The binder covered a patch of archaeal Archease made up of an exposed strand near the N-terminus, the loop leading into it, and the short helical stretches and loops alongside.

Target sequence: MDQPFRPLRDGVTYREHTADLWVEARGKDIEEVVNRLVNGLYGVIASSMNVKGEGVRKEIQGEGPDLETALVELLSEVLYMFDAGPYVVVESIVSVERGEKWDRINLSGKWYEFEIPEEHMGMEIKAVTYHGTEIRKEGREMVAKVLLDL

Starting minibinder, 72 residues: MSEAEEFFLEVLEKNPRIAKFLSALLSPSESVKINITDKDDYVEVIFDREGENDIKMKIYKDGSVEIEQIPN

Co-folded model of the target and the binder:
């Protein structure tokens, strides 16, 4: 049975200048920020989708020599799952592992096949880029931004 | 039509990707009221959605655009 999934979340800002699209998310901790960025990524592509079935539990991850690299790698895997499955994750759970010379961000949840009604289609994402990726603390909030190639 | 409204429409005309993105964002909503306010550095456009958080768009004088959902 199909159900609507509307990915846009509070705390996500889209910034467009010339041809670049920045997606910025804010939250109480890095786990919330990453979750909001995942939904922010989907929100670029569609305002609403119809997810199908009961979903399949799956974990994906991104890793690299720093947290910003791990983030880009994770979001690139999210985009891959979107394009190749096609699958979207709903109500994802994020965890972060920091090692001596590497970081890993894990993302798990239920992954669904989906359809996007034409009227809800936004923009196509070609890639998540490393350019200008930033994760920082601002007061009591965590903030992250990523640049998308459209 | 005000200068702010003309600026908003001009930006959408010149940036069809942003126009499509905005149209998609609003498409699930049945009722949308548009409030446009000229601020010092930007034009602010509030898309008031019945029963949902609003969409806020800021259009800066250099042509850059910010879009976010505003919590109720």
């Amino acid at each position: 049975m199909d159900q609507p999934f509307r990915p846009l979340r509070d705390g996500v800002t889209y910034r467009e200048h010339t041809a670049d699209l920045w997606v910025e998310a804010r939250g109480k901790d890095i786990e919330e920020v990453v979750n909001r960025l995942v939904n922010g990524l989907y929100g670029v592509i569609a305002s609403s989708m119809n997810v199908k079935g009961e979903g399949v539990r799956k974990e994906i991850q991104g890793e690299g020599p720093d947290l910003e690299t791990a983030l880009v790698e994770l979001l690139s895997e999210v985009l891959y799952m979107f394009d190749a499955g096609p699958y979207v994750v709903v109500e994802s759970i994020v965890s972060v592992e920091r090692g001596e010379k590497w970081d890993r961000i894990n993302l798990s949840g239920k992954w669904y096949e989906f359809e996007i009604p034409e009227e809800h289609m936004g923009m196509e994402i070609k890639a998540v880029t490393y350019h200008g990726t930033e994760i920082r603390k601002e007061g009591r909030e965590m903030v992250a931004k990523v640049l998308l190639d459209l | 039509m005000s200068e702010a409204e003309e600026f908003f429409l001009e930006v959408l005309e010149k940036n069809p990707r942003i126009a499509k993105f905005l149209s998609a964002l609003l498409s699930p909503s049945e009722s949308v009221k548009i409030n446009i306010t000229d601020k010092d550095d930007y034009v602010e456009v509030i898309f008031d959605r019945e029963g949902e958080n609003d969409i806020k768009m800021k259009i800066y004088k250099d042509g850059s655009v910010e879009i976010e959902q505003i919590p109720n």

The binder's fourth strand paired with the target's strand, V65 and I67 making backbone hydrogen bonds to target E16 and Y14. Its second helix lay beside them, running from target M123 and L150 toward S47 and H120. All structures and binding outcomes here were computed, and none was checked by experiment. Each step made one replacement in the parent, the best design up to that point, and only improvements were carried forward.

The first step, F21->R, was expected to give a much weaker binder. In the parent, F21 reached from the second helix to the target's Y14, V44 and M123, a hydrophobic group well suited to a phenyl ring. With arginine, the complex could not be modelled reliably. Putting a charge among those nonpolar side chains was probably costly.

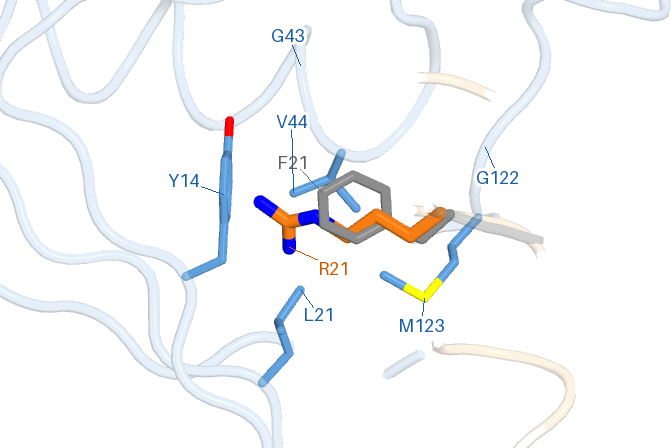
F21->R laid onto the parent's pose near target Y14, V44 and M123, with the old side chain gray, the new one orange and target residues blue. The close-ups each come from a single predicted structure, whose polar contacts are dashed; the text counts only contacts that most of the models share.

With Q69->N, the design was expected to bind much more weakly. Binder Q69, on the fourth strand, rested against target L8 and hydrogen-bonded to target D10, and asparagine did the same. The contacts therefore did not explain the loss, though an amide with one methylene less may have reached its partner in poorer geometry.

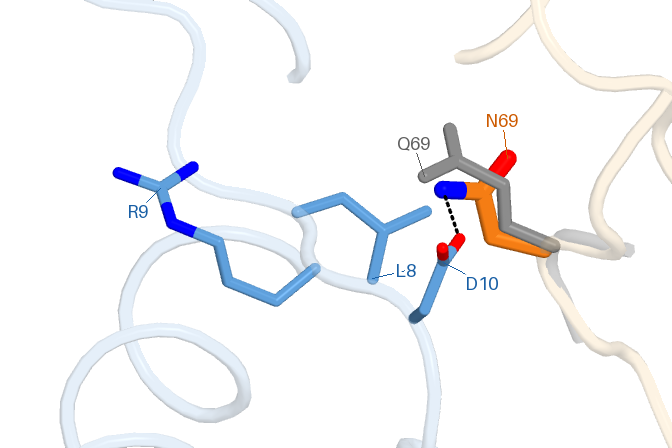
Q69->N beside target L8, R9 and D10.

A24->L made for a much weaker predicted binder. A24, on the second helix, sat against the target's H120 while its backbone hydrogen-bonded to the target's S47. No dependable pose emerged for the leucine variant. The helix came very close to the target here, and a branched side chain likely had too little room.

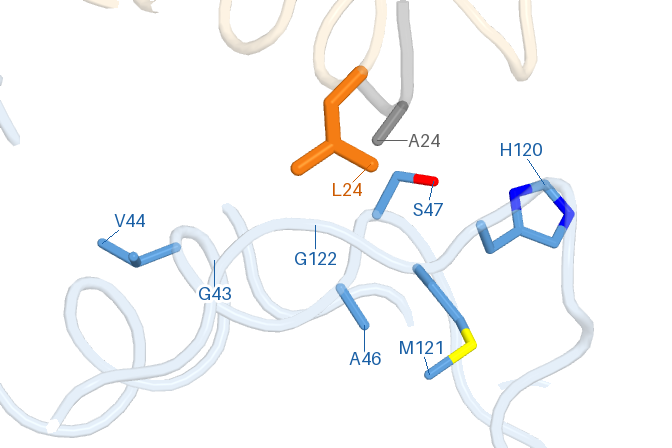
A24->L among target V44, S47, H120 and G122.

A much weaker binder was also expected from I55->Y. On the binder's third strand, I55 only grazed target L8, yet the tyrosine variant had no convincing placement on the target. So slight a contact hardly accounted for this; the larger, more polar ring may have disturbed the binder's own packing.

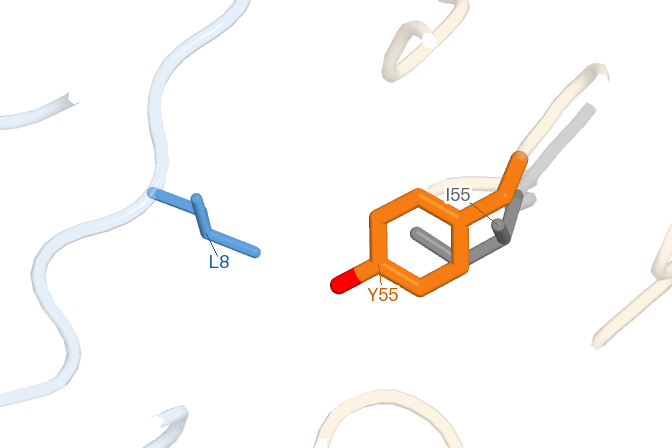
I55->Y near target L8.

The step L25->F was expected to weaken binding greatly. L25, on the second helix, had only brushed the target's L8, G43 and S47. Phenylalanine made fuller contact with target L8 and S47 and reached Y14, but farther along the helix, binder R17 lost touch with target L150. The ring may have wedged the helix out of its seat, gaining local contact at the expense of the overall fit.

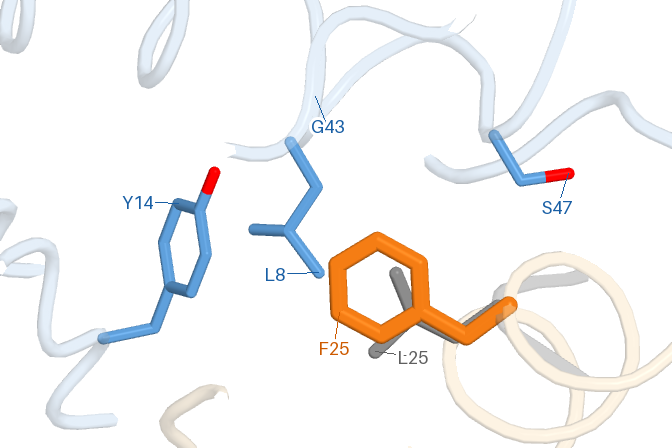
L25->F with target L8, Y14, G43 and S47.

F21->I was expected to produce a far weaker binder. Isoleucine kept this helix position hydrophobic, but the contacts of F21 with target Y14, V44 and M123 gave way to an uncertain pose. Together with the arginine result, this suggested that the site needed the reach and flat shape of the ring as well as its nonpolar character. A beta-branched residue is also less comfortable in a helix.

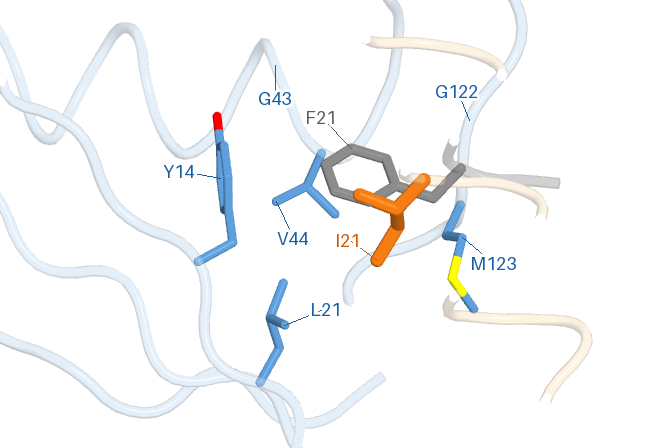
F21->I facing target Y14, V44 and M123.

For K20->Y, the expectation was a much weaker binder. K20 lay on the second helix in light contact with the target's M121 and G122, and the prediction could not settle on a binding mode with tyrosine there. A flexible lysine may have skirted this loop more easily than a rigid ring could. Its charge may also have suited the nearby target E118.

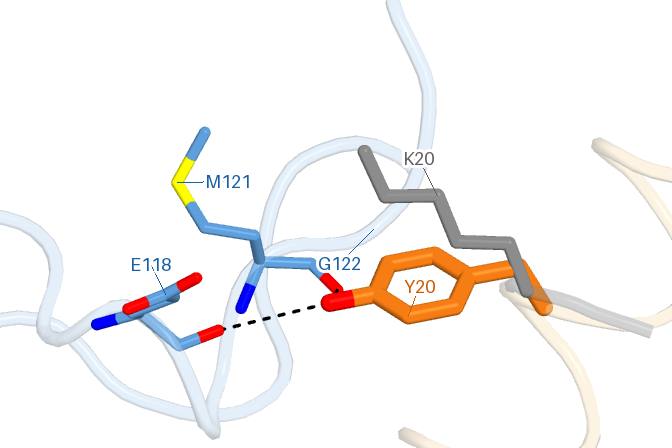
K20->Y near target E118, M121 and G122.

E66->Y was expected to be a weaker binder than the parent. E66, on the pairing strand, lay along target R15 and formed a salt bridge with it. Tyrosine still leaned on that arginine and added contact with target T13, but it could not supply the opposite charge. The broader contact apparently did not repay the lost ion pair.

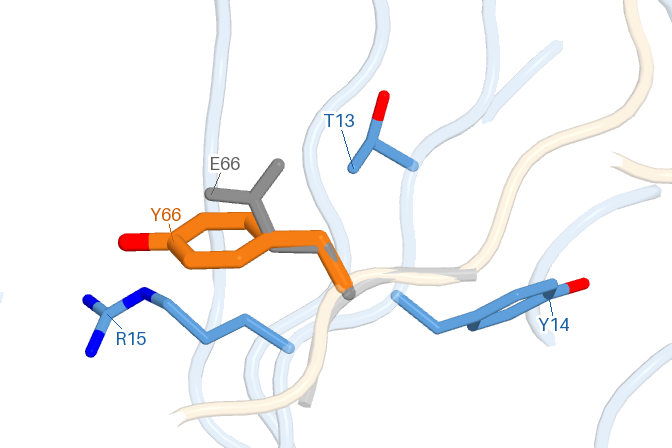
E66->Y across from target T13, Y14 and R15.

After A24->G, predicted binding was much weaker. Glycine removed the methyl group that had met target H120, and although it could in principle keep the backbone bond to target S47, no trustworthy pose was found. It probably left a gap and loosened the binder's helix. With leucine also disfavored, the position seemed to call for a side chain, but a small one.

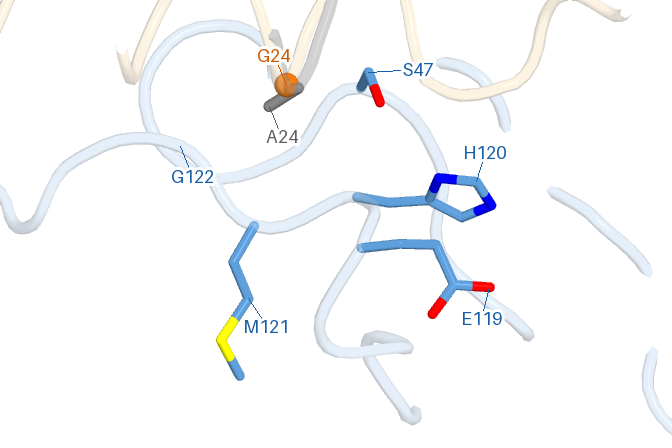
A24->G beside target S47, H120 and G122.

The S27->E variant was expected to be a far weaker binder. S27, at the end of the second helix, hydrogen-bonded to the target's H120 and to the backbone of its E119. Glutamate lost these bonds and brought a negative charge up against target E119. Binder K20 gained a salt bridge to target E118 and contact with M121, while binder P28 came away from target S47. The missing hydrogen bonds, compounded by repulsion, likely outweighed the gains.

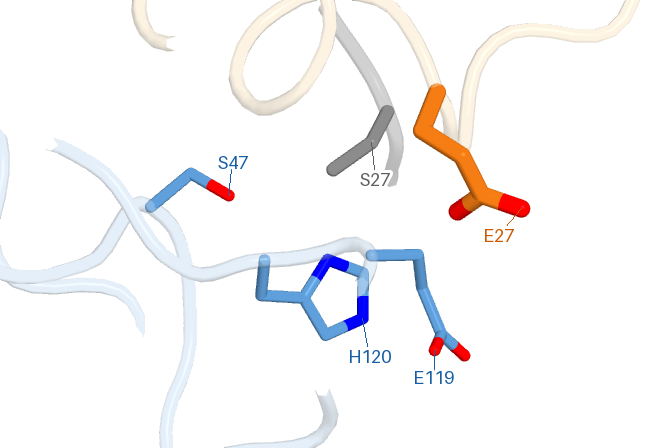
S27->E with target S47, E119 and H120.

R49->A left a design expected to bind far more weakly. R49, on the binder's second strand, stood close to target R6, so removing it might have relieved a repulsion between like charges. Instead, the variant could not be placed on the target with any certainty. The interface contacts offered no explanation; the arginine may have had a structural role within the binder.

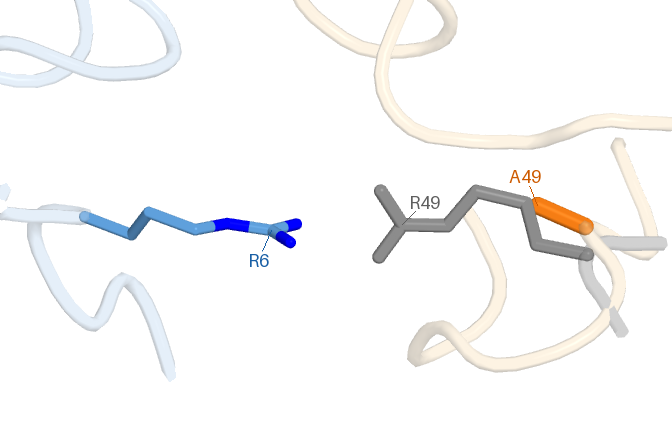
R49->A near target R6.

P28->V was expected to give a stronger binder, and it became the new parent. In the loop after the second helix, P28 had touched the target's R6, S47 and H120; valine kept R6 and S47 and let go of H120. Elsewhere, binder K20 settled against target G122, and binder R49 no longer crowded target R6. Releasing the proline's backbone constraint may have let the helix and loop seat better, easing that repulsion with the arginine still in place.

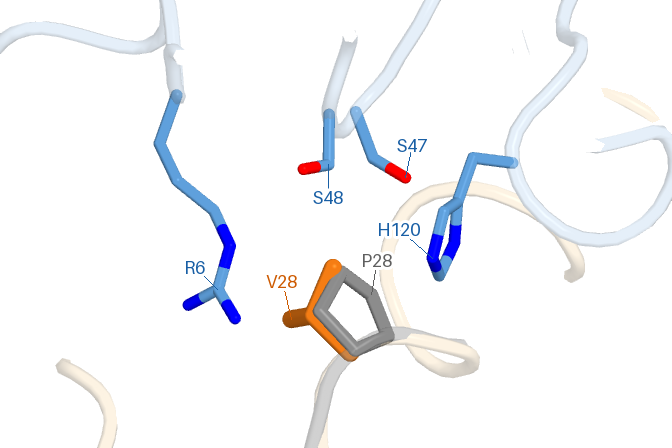
P28->V among target R6, S47, S48 and H120.

A stronger binder was expected from A24->S, which joined V28 in the parent. Serine preserved the backbone bond to target S47. In place of alanine's nonpolar contact with target H120, its hydroxyl bonded to the side chain of target S47 and to the backbones of S47 and H120. Binder S27 also gained a hydrogen bond to target S47, while lying less closely against E119. Serine seemed small enough to fit where leucine had not, and able to satisfy the polar groups lining the gap.

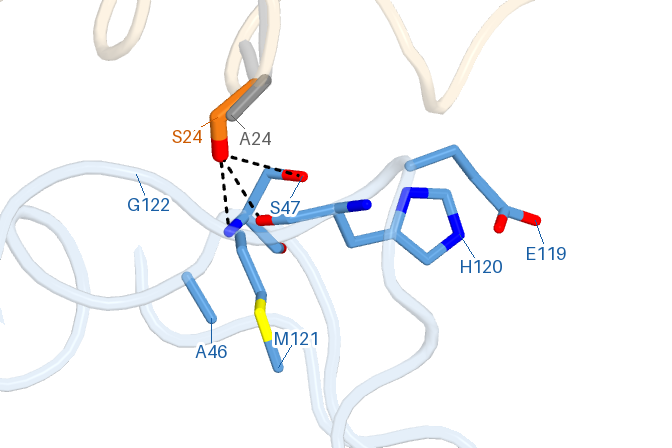
A24->S with target A46, S47, E119 and H120.

With V65->T, the design was expected to be a much weaker binder. The backbone pairing of this fourth-strand residue with target E16 survived, and binder R17 even gained a hydrogen bond to the backbone of target L150. Neither observation explained the drop. Threonine has nearly the shape of valine, so its hydroxyl may have been unwelcome in a nonpolar setting.

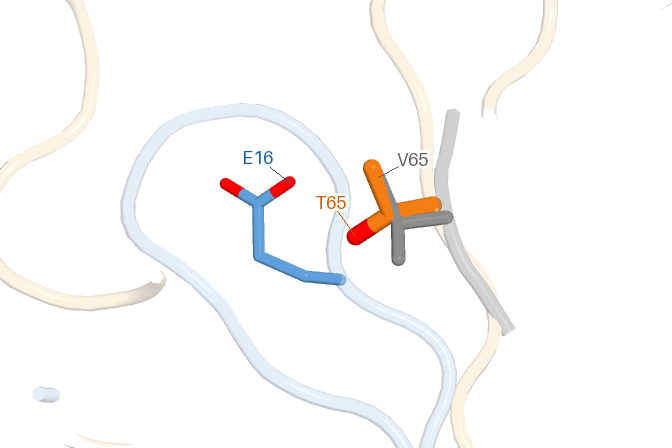
V65->T opposite target E16.

I18->T left expected binding about unchanged, and the parent was retained. I18, on the second helix, had rested against the target's E16, which the smaller threonine only just reached. This contact between an aliphatic side chain and an acidic residue apparently contributed little.

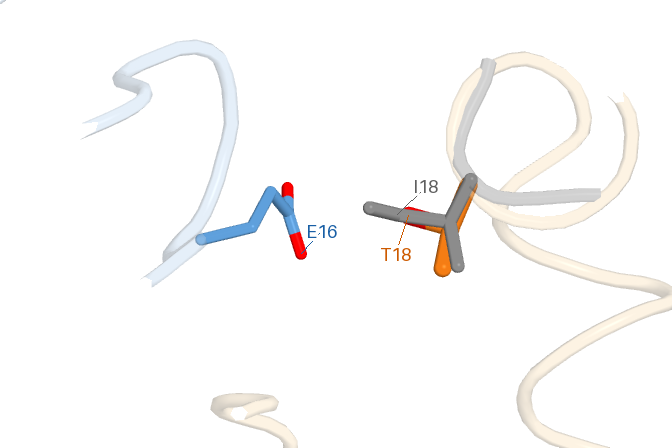
I18->T next to target E16.

The replacement S27->A was expected to yield a much weaker binder. In the current parent, S27 hydrogen-bonded to target S47, H120 and the backbone of E119, whereas alanine merely touched E119. Binder S24 also lost its side-chain bonds to target S47 and H120 and simply rested against the histidine. The serines appeared to work as one network, and removing a single hydroxyl hurt even with no added charge or bulk.

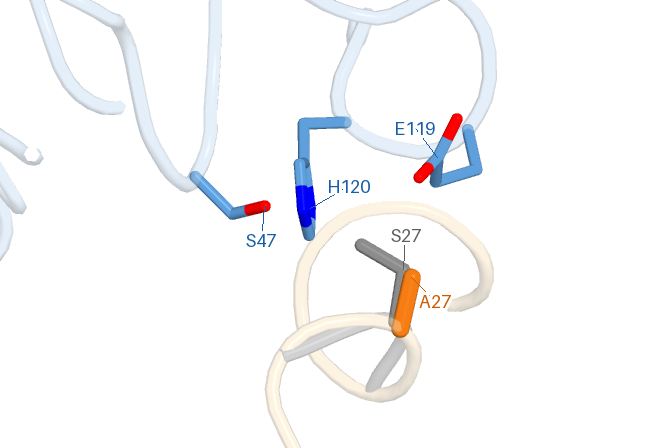
S27->A facing target S47, E119 and H120.

For I34->T, the design was expected to bind about as well as the parent, and the replacement was not kept. Position 34, on the binder's first strand, made no lasting contact with the target as either residue. Threonine suits strands, and the fold presumably tolerated it.

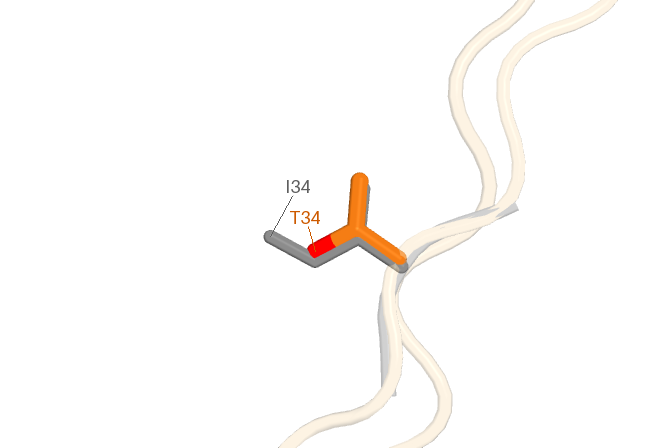
I34->T, with no target residue close enough to be drawn.

S27->Y resulted in a far weaker expected binder. Tyrosine lay against the target's E119 and H120 but reproduced none of the serine's hydrogen bonds. As with alanine, binder S24 lost its side-chain bonds to target S47 and H120. A hydroxyl at the end of a long ring was probably too far from the binder's backbone to join the network.

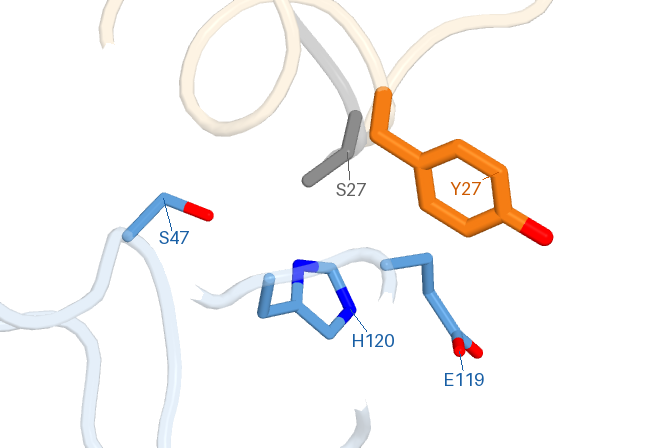
S27->Y with target S47, E119 and H120.

The best design overall carried P28->V + A24->S. It was expected to be a stronger binder than the starting design, and its interface was modelled with confidence.

Final sequence: MSEAEEFFLEVLEKNPRIAKFLSSLLSVSESVKINITDKDDYVEVIFDREGENDIKMKIYKDGSVEIEQIPN

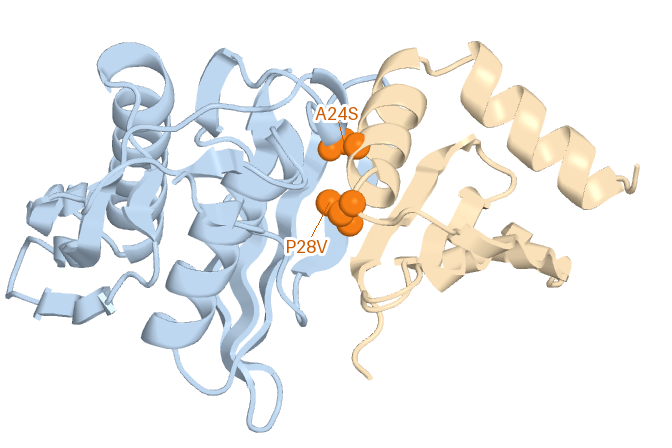
The whole final complex, with the target pale blue, the binder pale orange and the side chains of P28->V + A24->S as orange spheres.

On this target, the predictions favored a paired strand with a closely fitted helix beside it. Along the binder's strand, V65 and I67 supplied the backbone pairing, with nonpolar valine preferred to threonine at 65. An acidic E66 suited target R15, and Q69 did better than the shorter asparagine against target L8 and D10. On the helix, they favored the aromatic F21 against target Y14, V44 and M123, and small hydroxyl side chains at 24 and 27 to bond with target S47, H120 and the E119 backbone. Just past the helix, valine was preferred to proline at 28, next to target R6 and S47.

The predictions argued against larger rings at binder positions 20, 25 and 55, against either leucine or glycine at 24, and against giving up the serine at 27, whether for an acidic, small nonpolar or aromatic residue. They also favored keeping binder R49, despite its initial closeness to a like charge. Binder positions 18 and 34 accepted threonine with little predicted change, while added bulk tended to do harm even where it brought new contacts.